The target is a DUF3168 domain-containing protein, or possibly a single domain of it, with this sequence: MLTLNDIRGYIAGLGIADGKNVYIGKLNNKKDRSIGVYHRQGSGPPVMALGGYDYSSYDIRRISLLIHWDKDVRTSEQAAYGLYEKLKNVSSLSIGDTPINCIILQVPEPVDVGTDDNGVYEYVIWLDFVYQRK

The site lies mostly on strands and loops, and it mixes hydrophobic, polar and charged side chains. The starting design is an 88-residue helical minibinder: GPDEIETPEEIRIVREALRAYLAAFEANGGIFDPAVFARFRRTLRRASKRAHRLVREKMRSLLGLDVPEAARALAAFLRELLRARRAQ

Here is the predicted structure of the unmutated complex.
Amino acid sequence: MLTLNDIRGYIAGLGIADGKNVYIGKLNNKKDRSIGVYHRQGSGPPVMALGGYDYSSYDIRRISLLIHWDKDVRTSEQAAYGLYEKLKNVSSLSIGDTPINCIILQVPEPVDVGTDDNGVYEYVIWLDFVYQRK
Amino acid sequence: GPDEIETPEEIRIVREALRAYLAAFEANGGIFDPAVFARFRRTLRRASKRAHRLVREKMRSLLGLDVPEAARALAAFLRELLRARRAQ
């Protein structure tokens, strides 16, 4: 099973944020220039191939990324769109020993959700990892 | 604080922005459009810190929902916010 922590490690490895600033769970007392990795519930039917017995066994890990950057609109936008472009341009991926069939970006660009009370800019990216269960 | 109090003009601007976003959302078949949302949010930020904060907090609360559900929940919240401002 592909876990949140596995995905956190992958996101950290992309090099947008410092790896120690990529985390899972609640974003309390967050540092600037951080990325939170959240589980997202699915609302559609399970993704299964017709006649796809043991040969099309795959699961979906649905994710929300919260980019909590800094007080500079330009660097915050660059971080969010830079992350989005790296995710969009993935051609071959394994996370650990789990092959990733594809990444589905659920939005055409990062979602600008404004700033927190301290003026720190935030963006959301919704995406799914389709991976082999085996 | 006092910067959180909305003037009648700020209430009017927020109401117009809410109406415009909801109309655009409906015209787009109920499909979330980040560019439309970003323009709406920037208008809120310039007009009312309180309204901007309420919408931001709502978006953050929706991180656990699938995209179509999050979009519908946001629209429902904005309709409630618009209704609350029509009395003013």

All structures and binding effects here are computed rather than measured, and may be mistaken. Each design is compared with the working design, meaning the best one so far.

Q: R56 sits in helix 3 of the starting binder, which has no reliable placement on the target. Is R56->K predicted to strengthen binding?

A: No, predicted binding gets weaker, and R56 stays. The lysine version cannot be placed either, so there are no contacts to explain the drop.

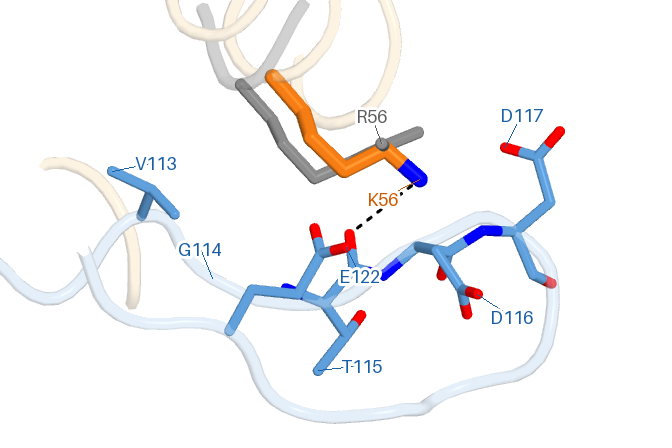
Binder change R56->K near target V113, T115, D116 and E122, with the old side chain gray, the new one orange and target residues blue. These views use one predicted model apiece and draw its polar contacts as dashes; some don't hold up in repeat predictions, and the text doesn't count them.

Q: Binder R41, in helix 2, likewise has no assignable contacts. If R41->M were the only difference, would predicted binding remain the same?

A: No, it is predicted to increase, and this becomes the working design. The binder now has a defined position, with M41 grazing target D112 and V113. An uncharged, flexible side chain may sit more comfortably beside the valine, though such light contact is only a partial explanation.

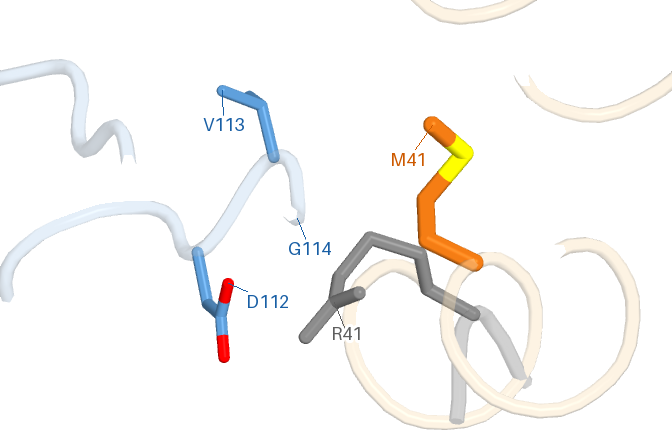
Binder change R41->M beside target D112, V113 and G114.

Q: Binder A27, in helix 1, makes no consistent contact with the target. Is the binder expected to bind better with A27->E?

A: No, about the same in the prediction, so A27 stays. The glutamate finds no lasting partner either, which probably explains why its charge matters little.

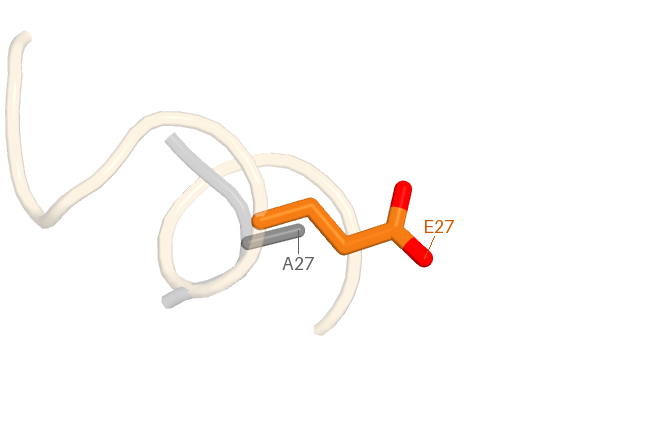
Binder change A27->E, with no target residue near enough to draw.

Q: Binder F37, in helix 2, rests against target V111 and V113. Does F37->A strengthen the modelled binding?

A: No, modelled binding gets much weaker, and F37 is kept. The binder loses its defined position, probably because alanine's methyl group cannot cover the valines as the aromatic ring does.

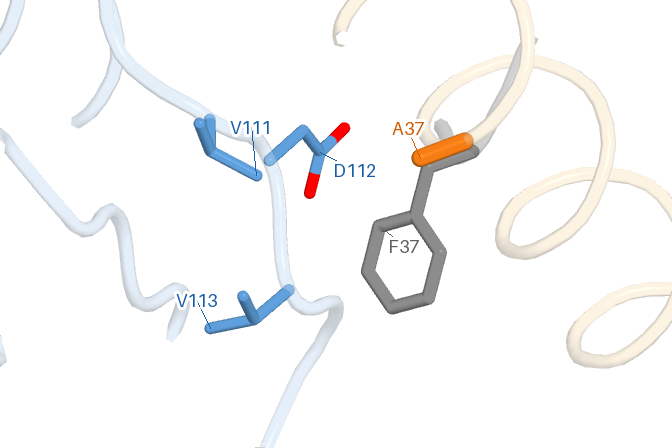
Binder change F37->A beside target V111, D112 and V113.

Q: Binder A20, in helix 1, has no regular target partner, while A38, in helix 2, touches target D112. With A20->E and A38->R together, would predicted binding remain the same?

A: No, it is predicted to increase, and both changes join M41 in the working design. R38 still touches D112 and adds a salt bridge to target E109, although binder R56 loses one to target D117. E20 makes no stable contact. Arginine's long, positive side chain plausibly suits this acidic patch, but this design alone cannot divide the credit.

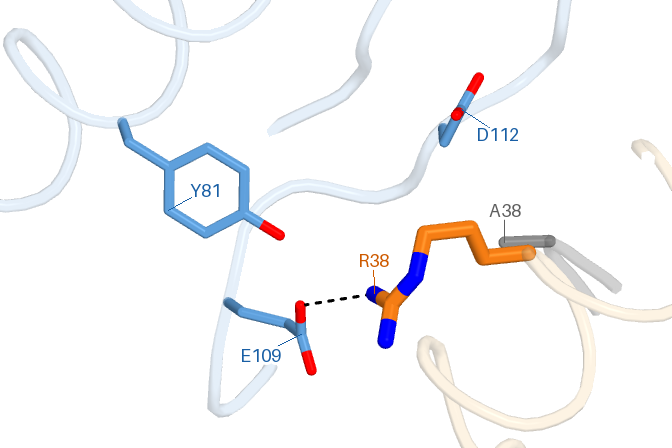
Binder change A38->R with target Y81, E109 and D112.

Q: Binder R38 pairs with target E109 and touches D112, while R45, also in helix 2, brushes target G114, T115 and Y121. Is the binder predicted to bind better with R38->Q and R45->V?

A: No, far worse in the prediction, and neither is kept. No dependable arrangement emerges. Neutral glutamine cannot form a salt bridge, and valine is short and poorly suited to helices, so either or both could be responsible.

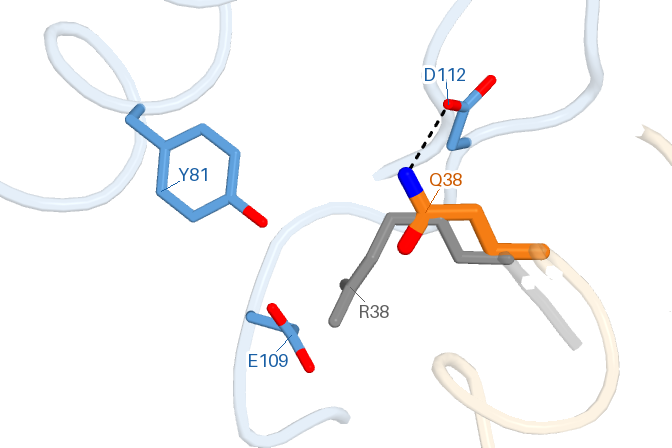
Binder change R38->Q with target Y81, E109 and D112.

Q: Binder R56 now lies against target T115 and D116, hydrogen-bonds to the T115 backbone and forms a salt bridge with E122. Does R56->K strengthen computed binding in this setting?

A: No, computed binding gets much weaker, so R56 stays. Lysine retains the packing and the salt bridge but loses the backbone hydrogen bond. This suggests that charge alone is insufficient, and that the reach and hydrogen-bonding geometry of arginine's guanidinium group matter.

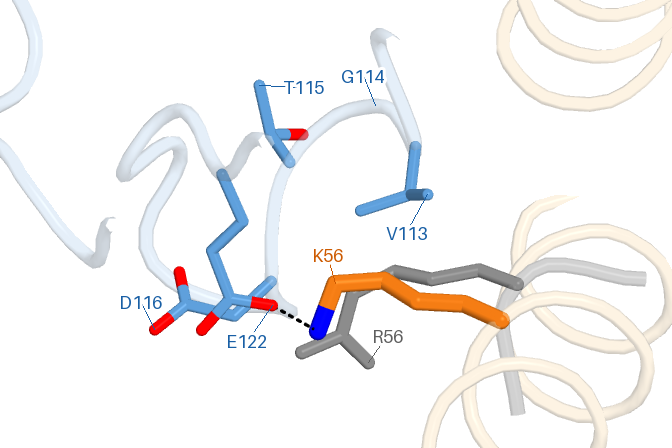
Binder change R56->K with target T115, D116 and E122.

Q: Binder P34, in helix 2, nestles against target V107, P108, E109 and V111. Binder L63, in helix 3, touches target V124 and hydrogen-bonds through its backbone to S64. With P34->D and L63->V, would predicted binding remain the same?

A: No, it is predicted to fall sharply, and both are dropped. The binder's placement becomes uncertain. Aspartate may be repelled by E109, and the shorter, branched valine may fit poorly against V124, but their effects cannot be separated.

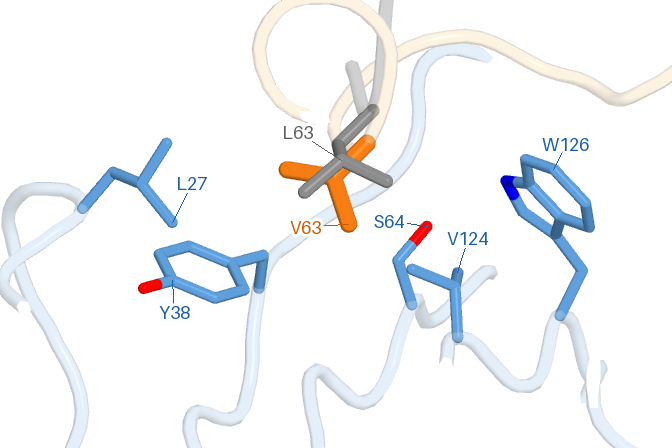
Binder change L63->V among target L27, Y38, S64, V124 and W126.

Q: Binder R56 meets target T115, D116 and E122 through a mix of packing and polar bonds. Is the binder expected to bind better with R56->M?

A: No, it is expected to bind far worse, and arginine remains. Methionine lies against target V113, T115 and D116, and binder L63 gains contact with target Y38. However, both the hydrogen bond and the salt bridge at position 56 disappear, and hydrophobic contact apparently cannot replace them.

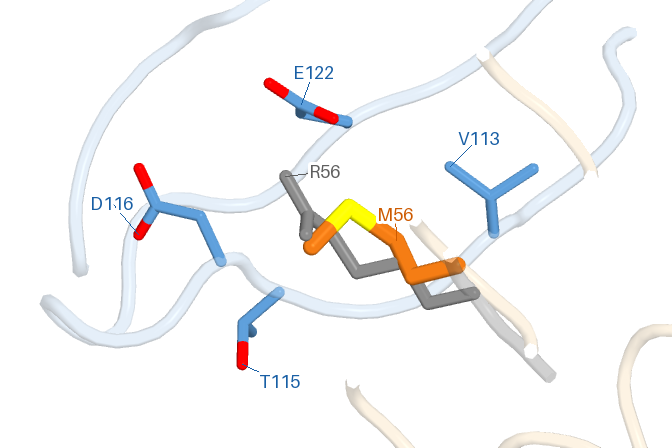
Binder change R56->M with target V113, T115, D116 and E122.

Q: Binder R38 reaches target E109 and D112. If the reversal R38->A were the only difference, would modelled binding remain the same?

A: No, modelled binding would decrease, so R38 is kept. Alanine still touches D112 but gives up the E109 salt bridge, while binder R56 regains its bridge to target D117. Because binder E20 is present in both versions, this comparison isolates a benefit from R38, probably through charge pairing.

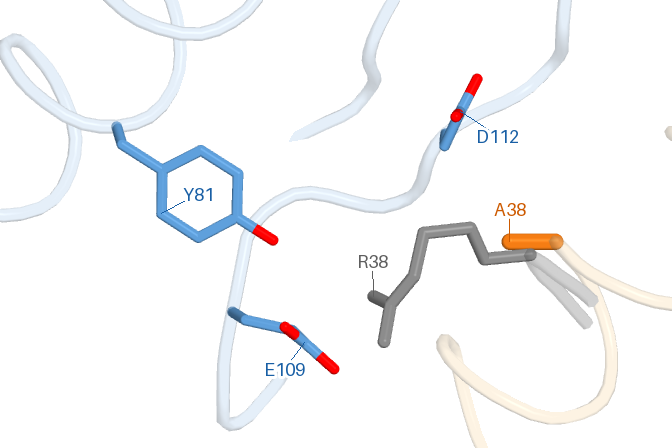
Binder change R38->A beside target Y81, E109 and D112.

Q: Binder R56 engages target T115, D116 and E122, and binder V67, in helix 4, leans on target Q106 and W126. Do R56->W and V67->A strengthen predicted binding?

A: No, predicted binding gets much weaker, and the working design stands. The complex has no trustworthy arrangement. Bulky, neutral tryptophan probably cannot reproduce arginine's polar bonds, and alanine may leave W126 less covered. Neither can be blamed alone.

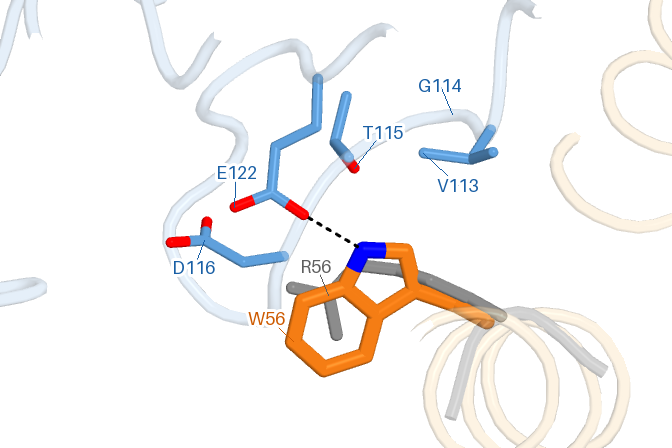
Binder change R56->W near target V113, T115, D116 and E122.

Q: Binder L63 contacts target V124, with its backbone bonded to S64. Is the binder predicted to bind better with L63->E?

A: No, the prediction is far worse, and leucine stays. The binder no longer settles into a clear position. Glutamate has the same backbone, so the likelier problem is the cost of burying a charge against a hydrophobic surface.

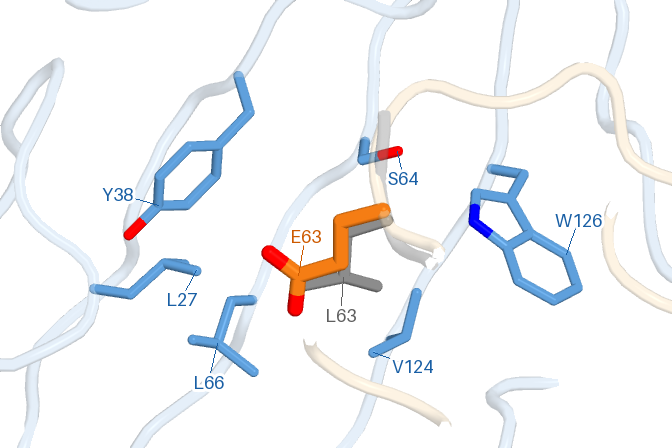
Binder change L63->E, laid onto the earlier design's pose, with target S64, L66, V124 and W126.

Q: Binder M59, in helix 3, sits against target V113 and W126. If M59->P were the only difference, would computed binding remain the same?

A: No, computed binding would decrease greatly, and the change is discarded. No reliable placement remains. Proline lacks the backbone amide hydrogen that a helix uses, so it probably distorts helix 3 as well as removing methionine's reach.

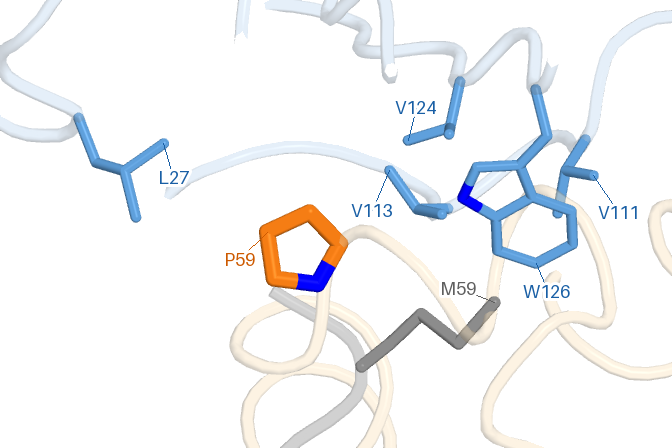
Binder change M59->P, laid onto the earlier design's pose, with target V111, V113, V124 and W126.

Q: Starting from the same M59, against target V113 and W126, does M59->F strengthen predicted binding?

A: Yes, it greatly strengthens predicted binding, and F59 enters the working design. The ring keeps both partners and also reaches target V111 and V124, suggesting that a broad, rigid side chain fills this hydrophobic patch more completely.

Nearby contacts shift too. Binder H52 gains a hydrogen bond to the target V113 backbone, and binder R56 gains contact with V113 and a salt bridge to D117. Both stop packing against target T115, and binder F37 leaves V113.

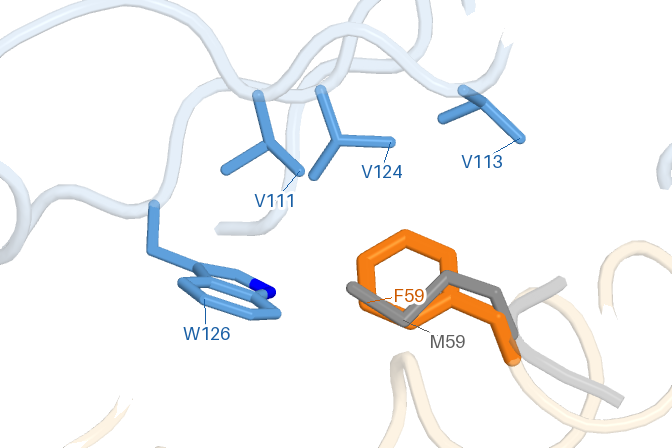
Binder change M59->F with target V111, V113, V124 and W126.

Q: Binder P34 fits against target V107, P108, E109 and V111. Is the binder expected to bind better with P34->K?

A: No, it is expected to bind far worse, and P34 stays. The binder's position becomes unclear, even though lysine could in principle pair with E109. Together with the earlier design containing aspartate, this suggests that a compact, nonpolar shape suits the spot better than either charge.

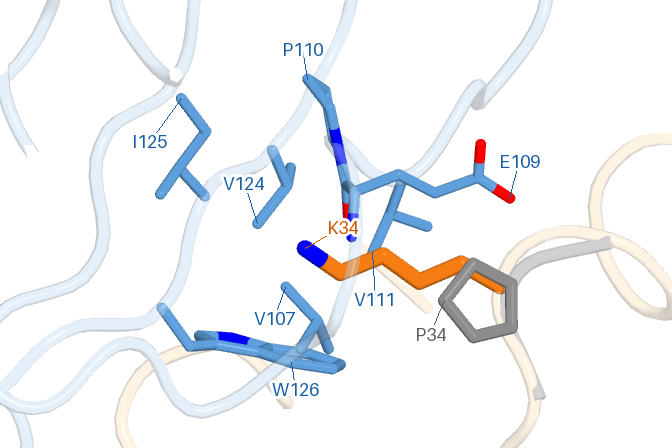
Binder change P34->K, laid onto the earlier design's pose, with target V107, E109, P110 and V111.

Q: Binder R60, in helix 3, touches target L27 and forms a salt bridge with E122. If R60->P were the only difference, would predicted binding remain the same?

A: No, it is predicted to drop steeply, so R60 is retained. The binder cannot be placed with confidence. Proline cannot supply the salt bridge and probably also disrupts the helix carrying binder R56, F59 and L63.

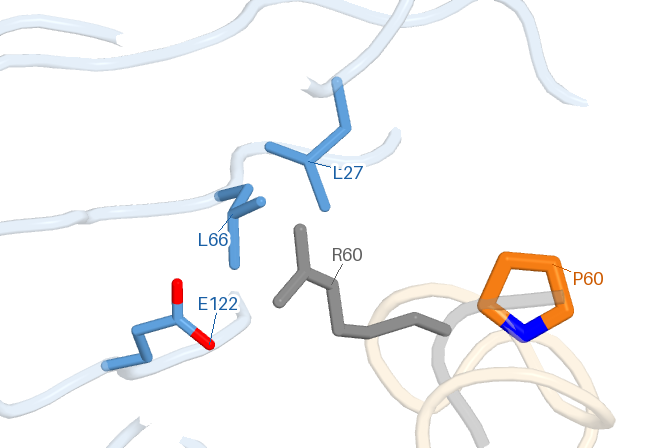
Binder change R60->P, laid onto the earlier design's pose, with target L27, L66 and E122.

The best design overall carries A20->E, A38->R, R41->M and M59->F, and is predicted to bind far better than the start: GPDEIETPEEIRIVREALREYLAAFEANGGIFDPAVFRRFMRTLRRASKRAHRLVREKFRSLLGLDVPEAARALAAFLRELLRARRAQ

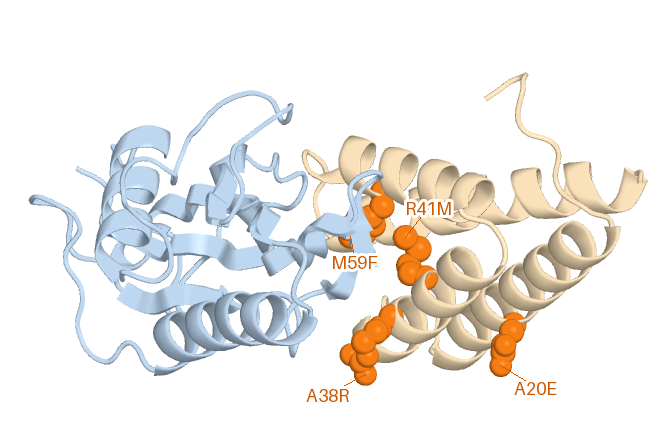
The final complex, with the target pale blue, the binder pale orange and side chains that differ from the start as orange spheres.

The predictions favor a binder that covers target V111, V113, V124 and W126 with hydrophobic side chains. That means aromatic rings at binder positions 37 and 59, methionine at 41, leucine at 63 and a compact proline at 34. Binder F32 and V67 also touch this surface, though neither is tested alone.

Around that patch, the predictions favor arginines facing acidic residues: binder R38 with target E109, R60 with target E122, and R56 with target D117 and the T115 backbone. At position 56, even lysine is a poor substitute. They disfavor shrinking F37, putting charge at 34 or 63, removing these arginines, and introducing proline into helix 3.